Side-chain swaps in a nanobody against a bacterial cytoskeletal protein

The target is a polymer-forming cytoskeletal protein from Deferribacterales. The site lies toward its N-terminus, where a short helix leads into strands and loops bearing both hydrophobic and charged side chains.

Target sequence: MKGKDNNSIDAFLGKNTSFNGTLIFDGLVRIDGNFEGNIKTPDTLVIAGSGNVKAEIEAGDVKISGRFDGVISAKEKVELYKPAYVTGTINTPIFKVEEGVVFNGNCSMGGNSAKTIVTGKEEE

Starting nanobody (VHH): EVQLAESGGGLVEPGGSLRLSCAASGRIDGLLAMGWGRQAPGKQRELVATISSKGIAIYVDSVKGRFTISRDNAKNTVYLQMNSLKPEDTAVYYCNANDLLPGGETDSSWGQGTQVTVSS

Co-folded model of the target and the binder:
């Protein structure tokens, strides 16, 4: 990490804590502890190596070095870093996976595929 | 390393108020966040509230609207104002500090705890 990264972190859940609930914040959210529930940010979510998250996530970017189980919808990208262990579903236009990551699940890339309107006509 | 000194616990009746404080000393240049956890008899320690260096607070749902966390950066002190206290708030309350280390890891420190008892 570049020096002064704590200047960019807006909300933080620390190591050896547990939280069950919903987090809705603007800005960068970093989780180093245990989380279960829902997370929404238009910006970046970071799950650090000590993090253990079971959640539905809506975010701009998601970066994971820890454990995650659930559903991720990212508007920009999802990046998995060693030694991440991730299960579940990822929807994101860009998906990057570092060597040594475990990912068991499904990834859908290209969310503008040709079908969005079910009750109207499908157009491109 | 960070040393944490808690104060403000005590015995109070339901509906009452207490204010906890926790002063950090030692290596405090990199404190990313400070906060409070609590542990009731027979339960795991749970987060109560945390506040980042930017002043953004997170609360567990059971205390929202009743508890307020605040931070005095000049004194390196975090406070927890606890209002409308209920018997289920009875626990040992632990101060927490998270220091951001070079390289991006965090170092988490906990205080010795202060007892809060809410009973009629």
């Amino acid at each position: 990490m570049k020096g002064k990264d704590n200047n960019s972190i807006d909300a933080f859940l620390g190591k050896n804590t547990s939280f069950n609930g919903t987090l809705i914040f603007d800005g960068l959210v970093r989780i180093d502890g245990n989380f279960e529930g829902n997370i929404k940010t238009p910006d970046t979510l970071v799950i650090a190596g000590s993090g253990n998250v079971k959640a539905e996530i809506e975010a701009g970017d998601v970066k994971i070095s820890g454990r995650f189980d659930g559903v991720i919808s990212a508007k920009e990208k999802v990046e998995l870093y060693k030694p991440a262990y991730v299960t579940g579903t990822i929807n994101t236009p860009i998906f990057k996976v570092e060597e040594g990551v475990v990912f068991n699940g499904n990834c859908s890339m290209g969310g503008n595929s040709a079908k969005t309107i079910v009750t109207g006509k499908e157009e491109e | 390393e960070v040393q944490l000194a808690e104060s403000g616990g005590g015995l109070v009746e339901p509906g009452g108020s207490l204010r906890l404080s926790c002063a950090a000393s030692g290596r405090i240049d990199g404190l990313l966040a400070m906060g409070w956890g609590r542990q009731a008899p027979g339960k795991q320690r749970e987060l109560v509230a945390t506040i980042s260096s930017k002043g953004i607070a997170i609360y567990v749902d059971s205390v929202k609207g009743r508890f307020t966390i605040s931070r005095d950066n000049a004194k390196n002190t975090v406070y927890l104002q606890m209002n409308s206290l209920k018997p289920e708030d009875t626990a040992v309350y632990y101060c927490n500090a998270n220091d951001l280390l070079p390289g991006g890891e965090t170092d988490s420190s906990w205080g010795q705890g202060t007892q809060v008892t809410v009973s009629s």

Numbering runs sequentially along each chain, with no antibody scheme. The binder's CDR1 meets target N6, I9 and F12, CDR2 covers D10 and a hydrophobic patch around F25, and CDR3 reaches K15, R30 and D32. All structures and outcomes here are computed, and none was measured. Each mutant is made from, and compared with, the best design so far, called the template. Swaps are always in the binder.

S52Y/G104K is predicted to bind far more weakly. In the template, S52 hydrogen-bonds to the backbone of target D10, and G104 makes a backbone hydrogen bond to target R30. The mutant cannot be placed reliably on the target. Tyrosine may crowd the serine's space, or lysine may disfavor a loop shape that glycine allows.

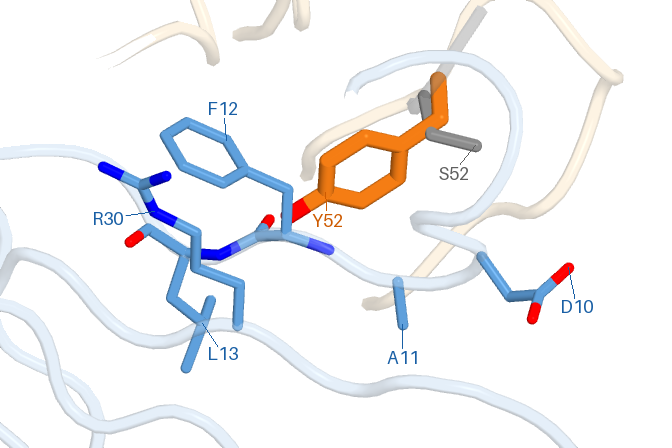
S52Y overlaid on the template's pose, with the old side chain gray, the new one orange, and target D10, F12 and R30 among the residues in blue. In every panel, a dashed line is a polar contact in that particular model; the text goes by what most predictions agree on, which may be fewer bonds.

With G30P/S52L/I58T, predicted affinity decreases sharply, and no dependable complex emerges. Leucine lacks the hydroxyl of S52, while threonine puts a smaller, polar group where I58 rests against target L13, F19, L23 and F25. Binder G30 has no stable contact, though proline could constrain CDR1. Any of these could be responsible.

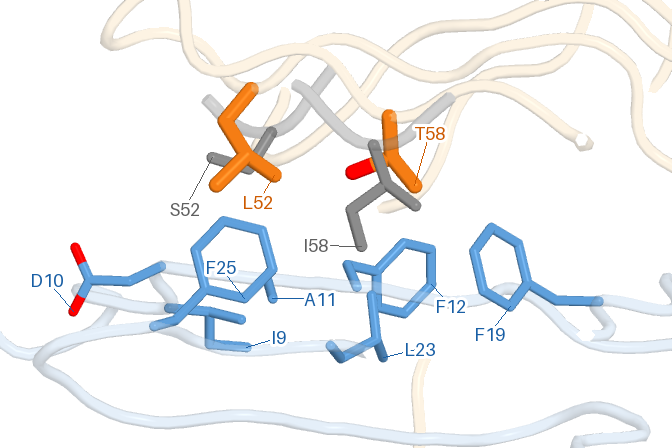
I58T and S52L near target D10, F19, L23 and F25.

L32I/I56R/L100I is a much poorer predicted binder, with an uncertain placement. Both template leucines touch target N6, and isoleucine preserves their chemistry. The likelier culprit is the long, charged arginine, which replaces a compact side chain lying against target D10, A11 and F25.

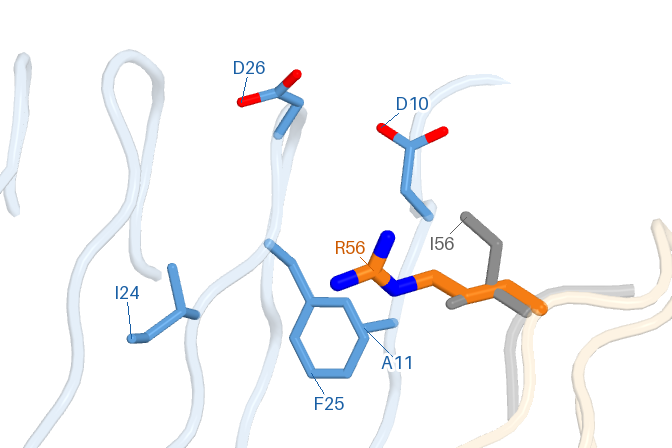
I56R overlaid on the template's pose, near target D10, A11 and F25.

E105V/S108E is expected to hurt binding. Valine gives up the salt bridge from E105 to target K15 and only grazes target R30. Meanwhile E108 leans on K15, which serine scarcely reached, and hydrogen-bonds to target N16. The new contacts apparently do not offset the pair's costs.

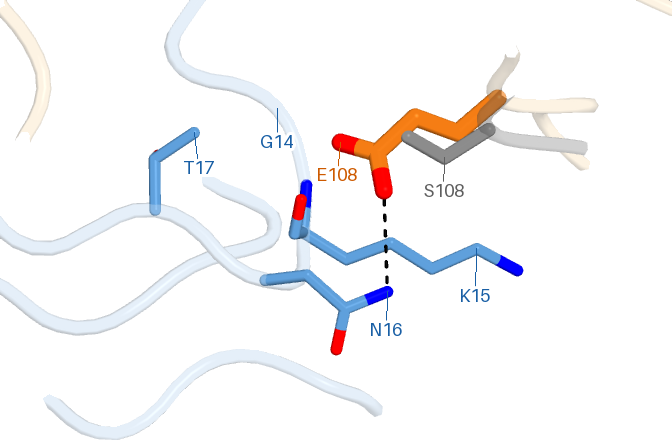
S108E beside target K15 and N16.

For G30H/K54S, predicted affinity falls steeply. Template K54 lies along target S8, I9 and D10 and forms a salt bridge with D10. Serine has neither that reach nor that charge, which may explain why the mutant finds no convincing position, although the histidine could contribute.

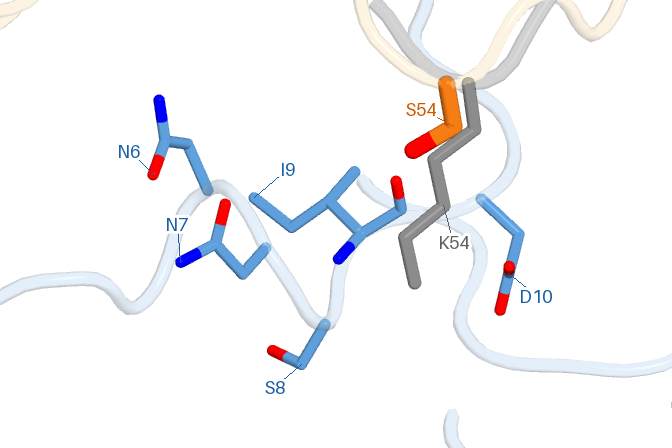
K54S overlaid on the template's pose, near target S8, I9 and D10.

A33G/S52A is predicted to bind much more weakly, and its position is unresolved. Glycine removes the methyl group that touches target F12, and alanine removes the hydroxyl that bonds to the target's D10 backbone. Neither adds bulk, so at least one of these small groups seems to matter.

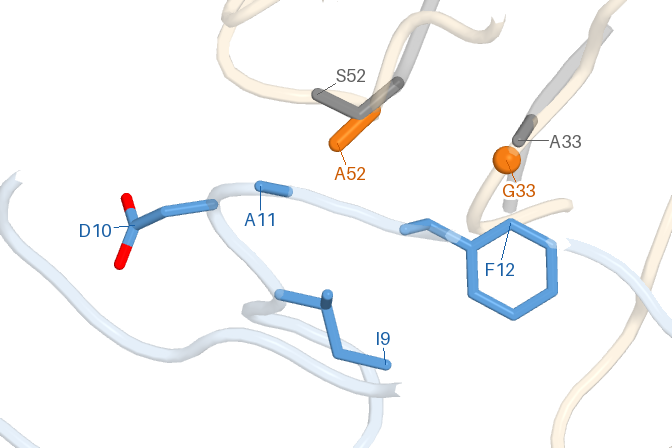
S52A and A33G near target D10 and F12.

I56V/T106S/S108D is a better predicted binder and becomes the template. Valine still meets target D10, A11 and F25. S106 loses contact with target F12 but keeps the hydrogen bonds to K15 and D32. D108 settles against target K15 and N16 and hydrogen-bonds to N16, placing an acid near the lysine's positive charge.

Elsewhere, binder N98 gains contact with target G14 and a hydrogen bond to the K15 backbone, while binder L47 leaves target F19. The E105 salt bridge also goes, so its loss alone may not explain E105V/S108E. No single swap can be credited.

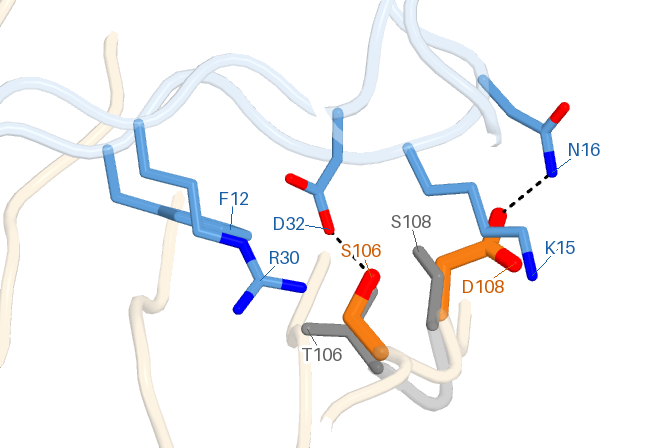
T106S and S108D near target F12, K15, N16 and D32.

Predicted affinity increases with L32I/L101K, and both swaps are carried forward. In the current template L32 contacts only target F12, whereas isoleucine also reaches N6, perhaps because its branching fits better. Position 101 has no lasting contact either way, so any contribution from lysine is unexplained.

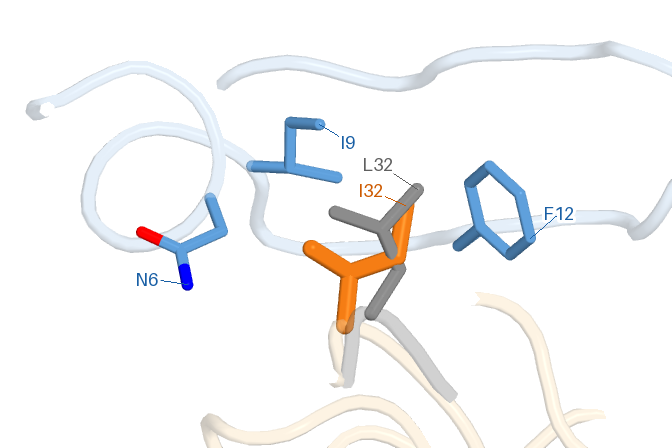
L32I beside target N6, I9 and F12.

S53T/K54A is expected to hurt binding greatly. Alanine still touches target D10, but loses lysine's salt bridge, its contacts with target S8 and I9, and its hydrogen bond to the target's N7 backbone. T53 only brushes I9 in return. Farther off, binder N98 loses its bond to target K15, and binder V60 and D108 lose packing against F19 and N16, respectively, suggesting a disturbance across the interface.

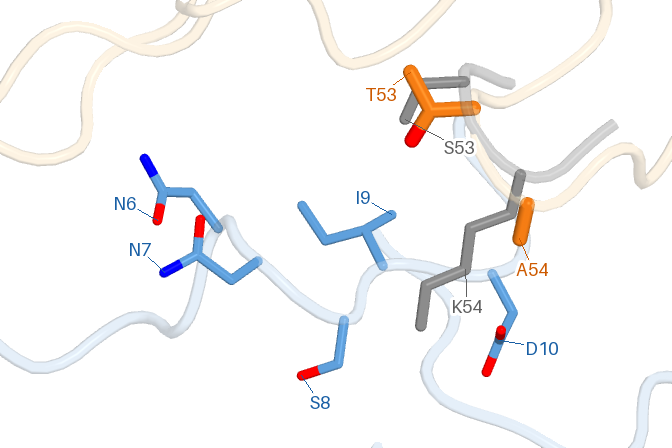
K54A and S53T near target N7, S8, I9 and D10.

G30R/K54A is a far poorer predicted binder, with no trustworthy placement. G30 only skims target N6, whereas K54 makes the extensive contacts just described. Losing the lysine is the plausible cause, and a positive charge in CDR1 does not rescue this mutant.

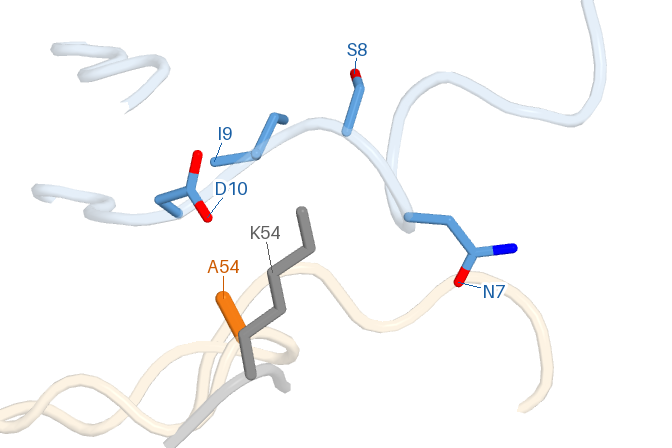
K54A overlaid on the template's pose, near target N7, S8, I9 and D10.

T50H/S52F brings a large decrease in predicted affinity and leaves the complex ill defined. Two rings replace small side chains: T50, at the edge of target F12, and S52, bonded to the target's D10 backbone. Crowding is possible, but phenylalanine also lacks serine's closely held hydroxyl.

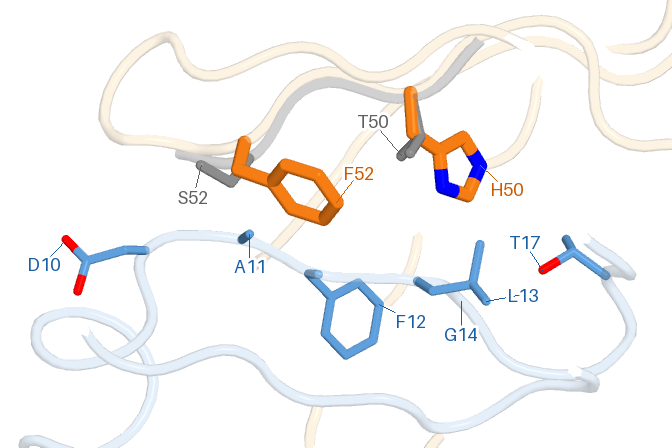
S52F and T50H overlaid on the template's pose, near target D10, F12 and L13.

V56Y/S106E is predicted to bind far more weakly, and its contacts cannot be read reliably. Tyrosine may be too large for valine's place by target A11 and F25. Glutamate brings a negative charge to where S106 hydrogen-bonds with target D32, so repulsion is another candidate.

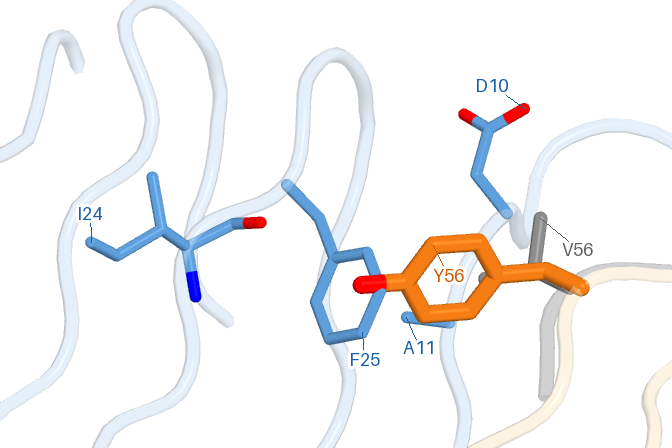
V56Y overlaid on the template's pose, near target D10, A11 and F25.

With L100E/D107G, predicted affinity decreases. Position 100 trades packing against target N6 for a salt bridge with target R30, glycine loses a faint contact with target K15, and binder K54 slips off target I9. An exposed salt bridge may repay little of the lost packing, and glycine may loosen CDR3.

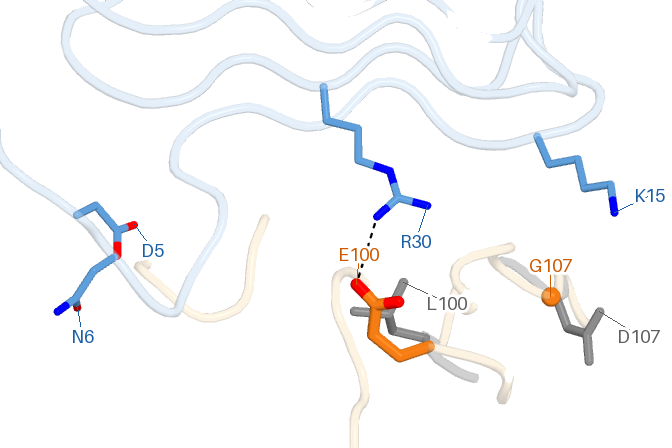
L100E and D107G near target D5, N6, K15 and R30.

D29S/Y59M is expected to help binding, and this mutant becomes the template. Position 29 makes no stable contact before or after, and methionine, like tyrosine, only grazes target F19. Neighboring binder I58 regains its starting contact with target L13. The effect may be indirect, since the swapped residues' own contacts do not explain it.

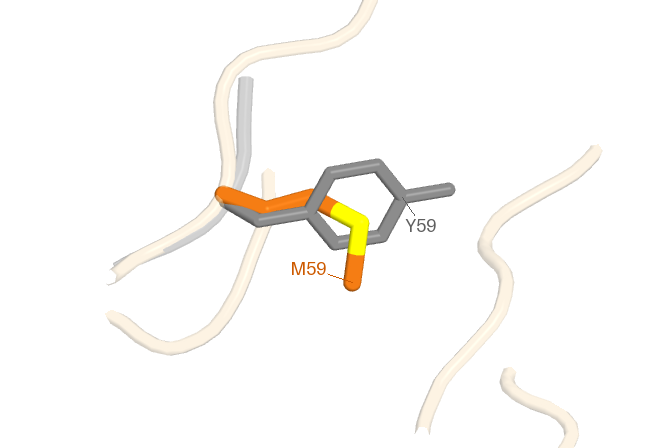
Y59M, with no target residue close enough to be drawn.

S52H/S106W is a much poorer predicted binder and finds no reliable position. The template serines make hydrogen bonds, S52 to the target's D10 backbone and S106 to target K15 and D32. Large rings probably cannot reproduce that close geometry.

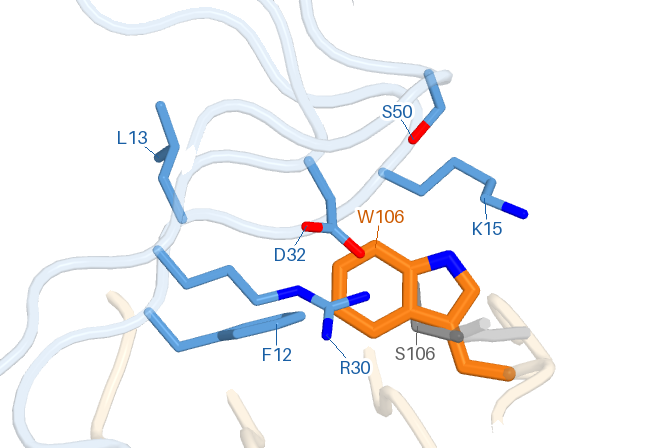
S106W overlaid on the template's pose, near target F12, K15, R30 and D32.

The best design overall is D29S/L32I/I56V/Y59M/L101K/T106S/S108D. It is predicted to bind far more tightly than the start, with a confidently modelled interface.

Final sequence: EVQLAESGGGLVEPGGSLRLSCAASGRISGLIAMGWGRQAPGKQRELVATISSKGVAIMVDSVKGRFTISRDNAKNTVYLQMNSLKPEDTAVYYCNANDLKPGGESDDSWGQGTQVTVSS

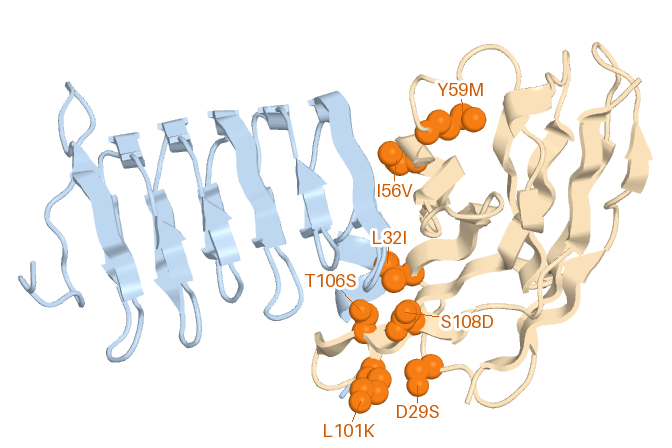
The whole final complex, with the target pale blue, the binder pale orange and side chains that differ from the start as orange spheres.

The predictions favor a binder that holds target D10 in two ways, with serine at 52 for its backbone and lysine at 54 for its charge. Every mutant replacing either has far lower predicted affinity, though each carries another swap too. Around this pair they favor hydrophobic packing: binder I32 and A33 on target F12, compact V56 and I58 on the patch around F25, L47, V60 and W110 along T17 and F19, and L100 by N6.

In CDR3, they favor short polar side chains: N98 for the target's K15 backbone, S106 for D32 and D108 for N16, with G104 supplying a backbone bond to target R30. The changes to avoid, as far as combined swaps can show, are losing S52 or K54, adding bulk at 56 or 106, and giving up hydrophobic side chains at 58 or 100 for polar ones.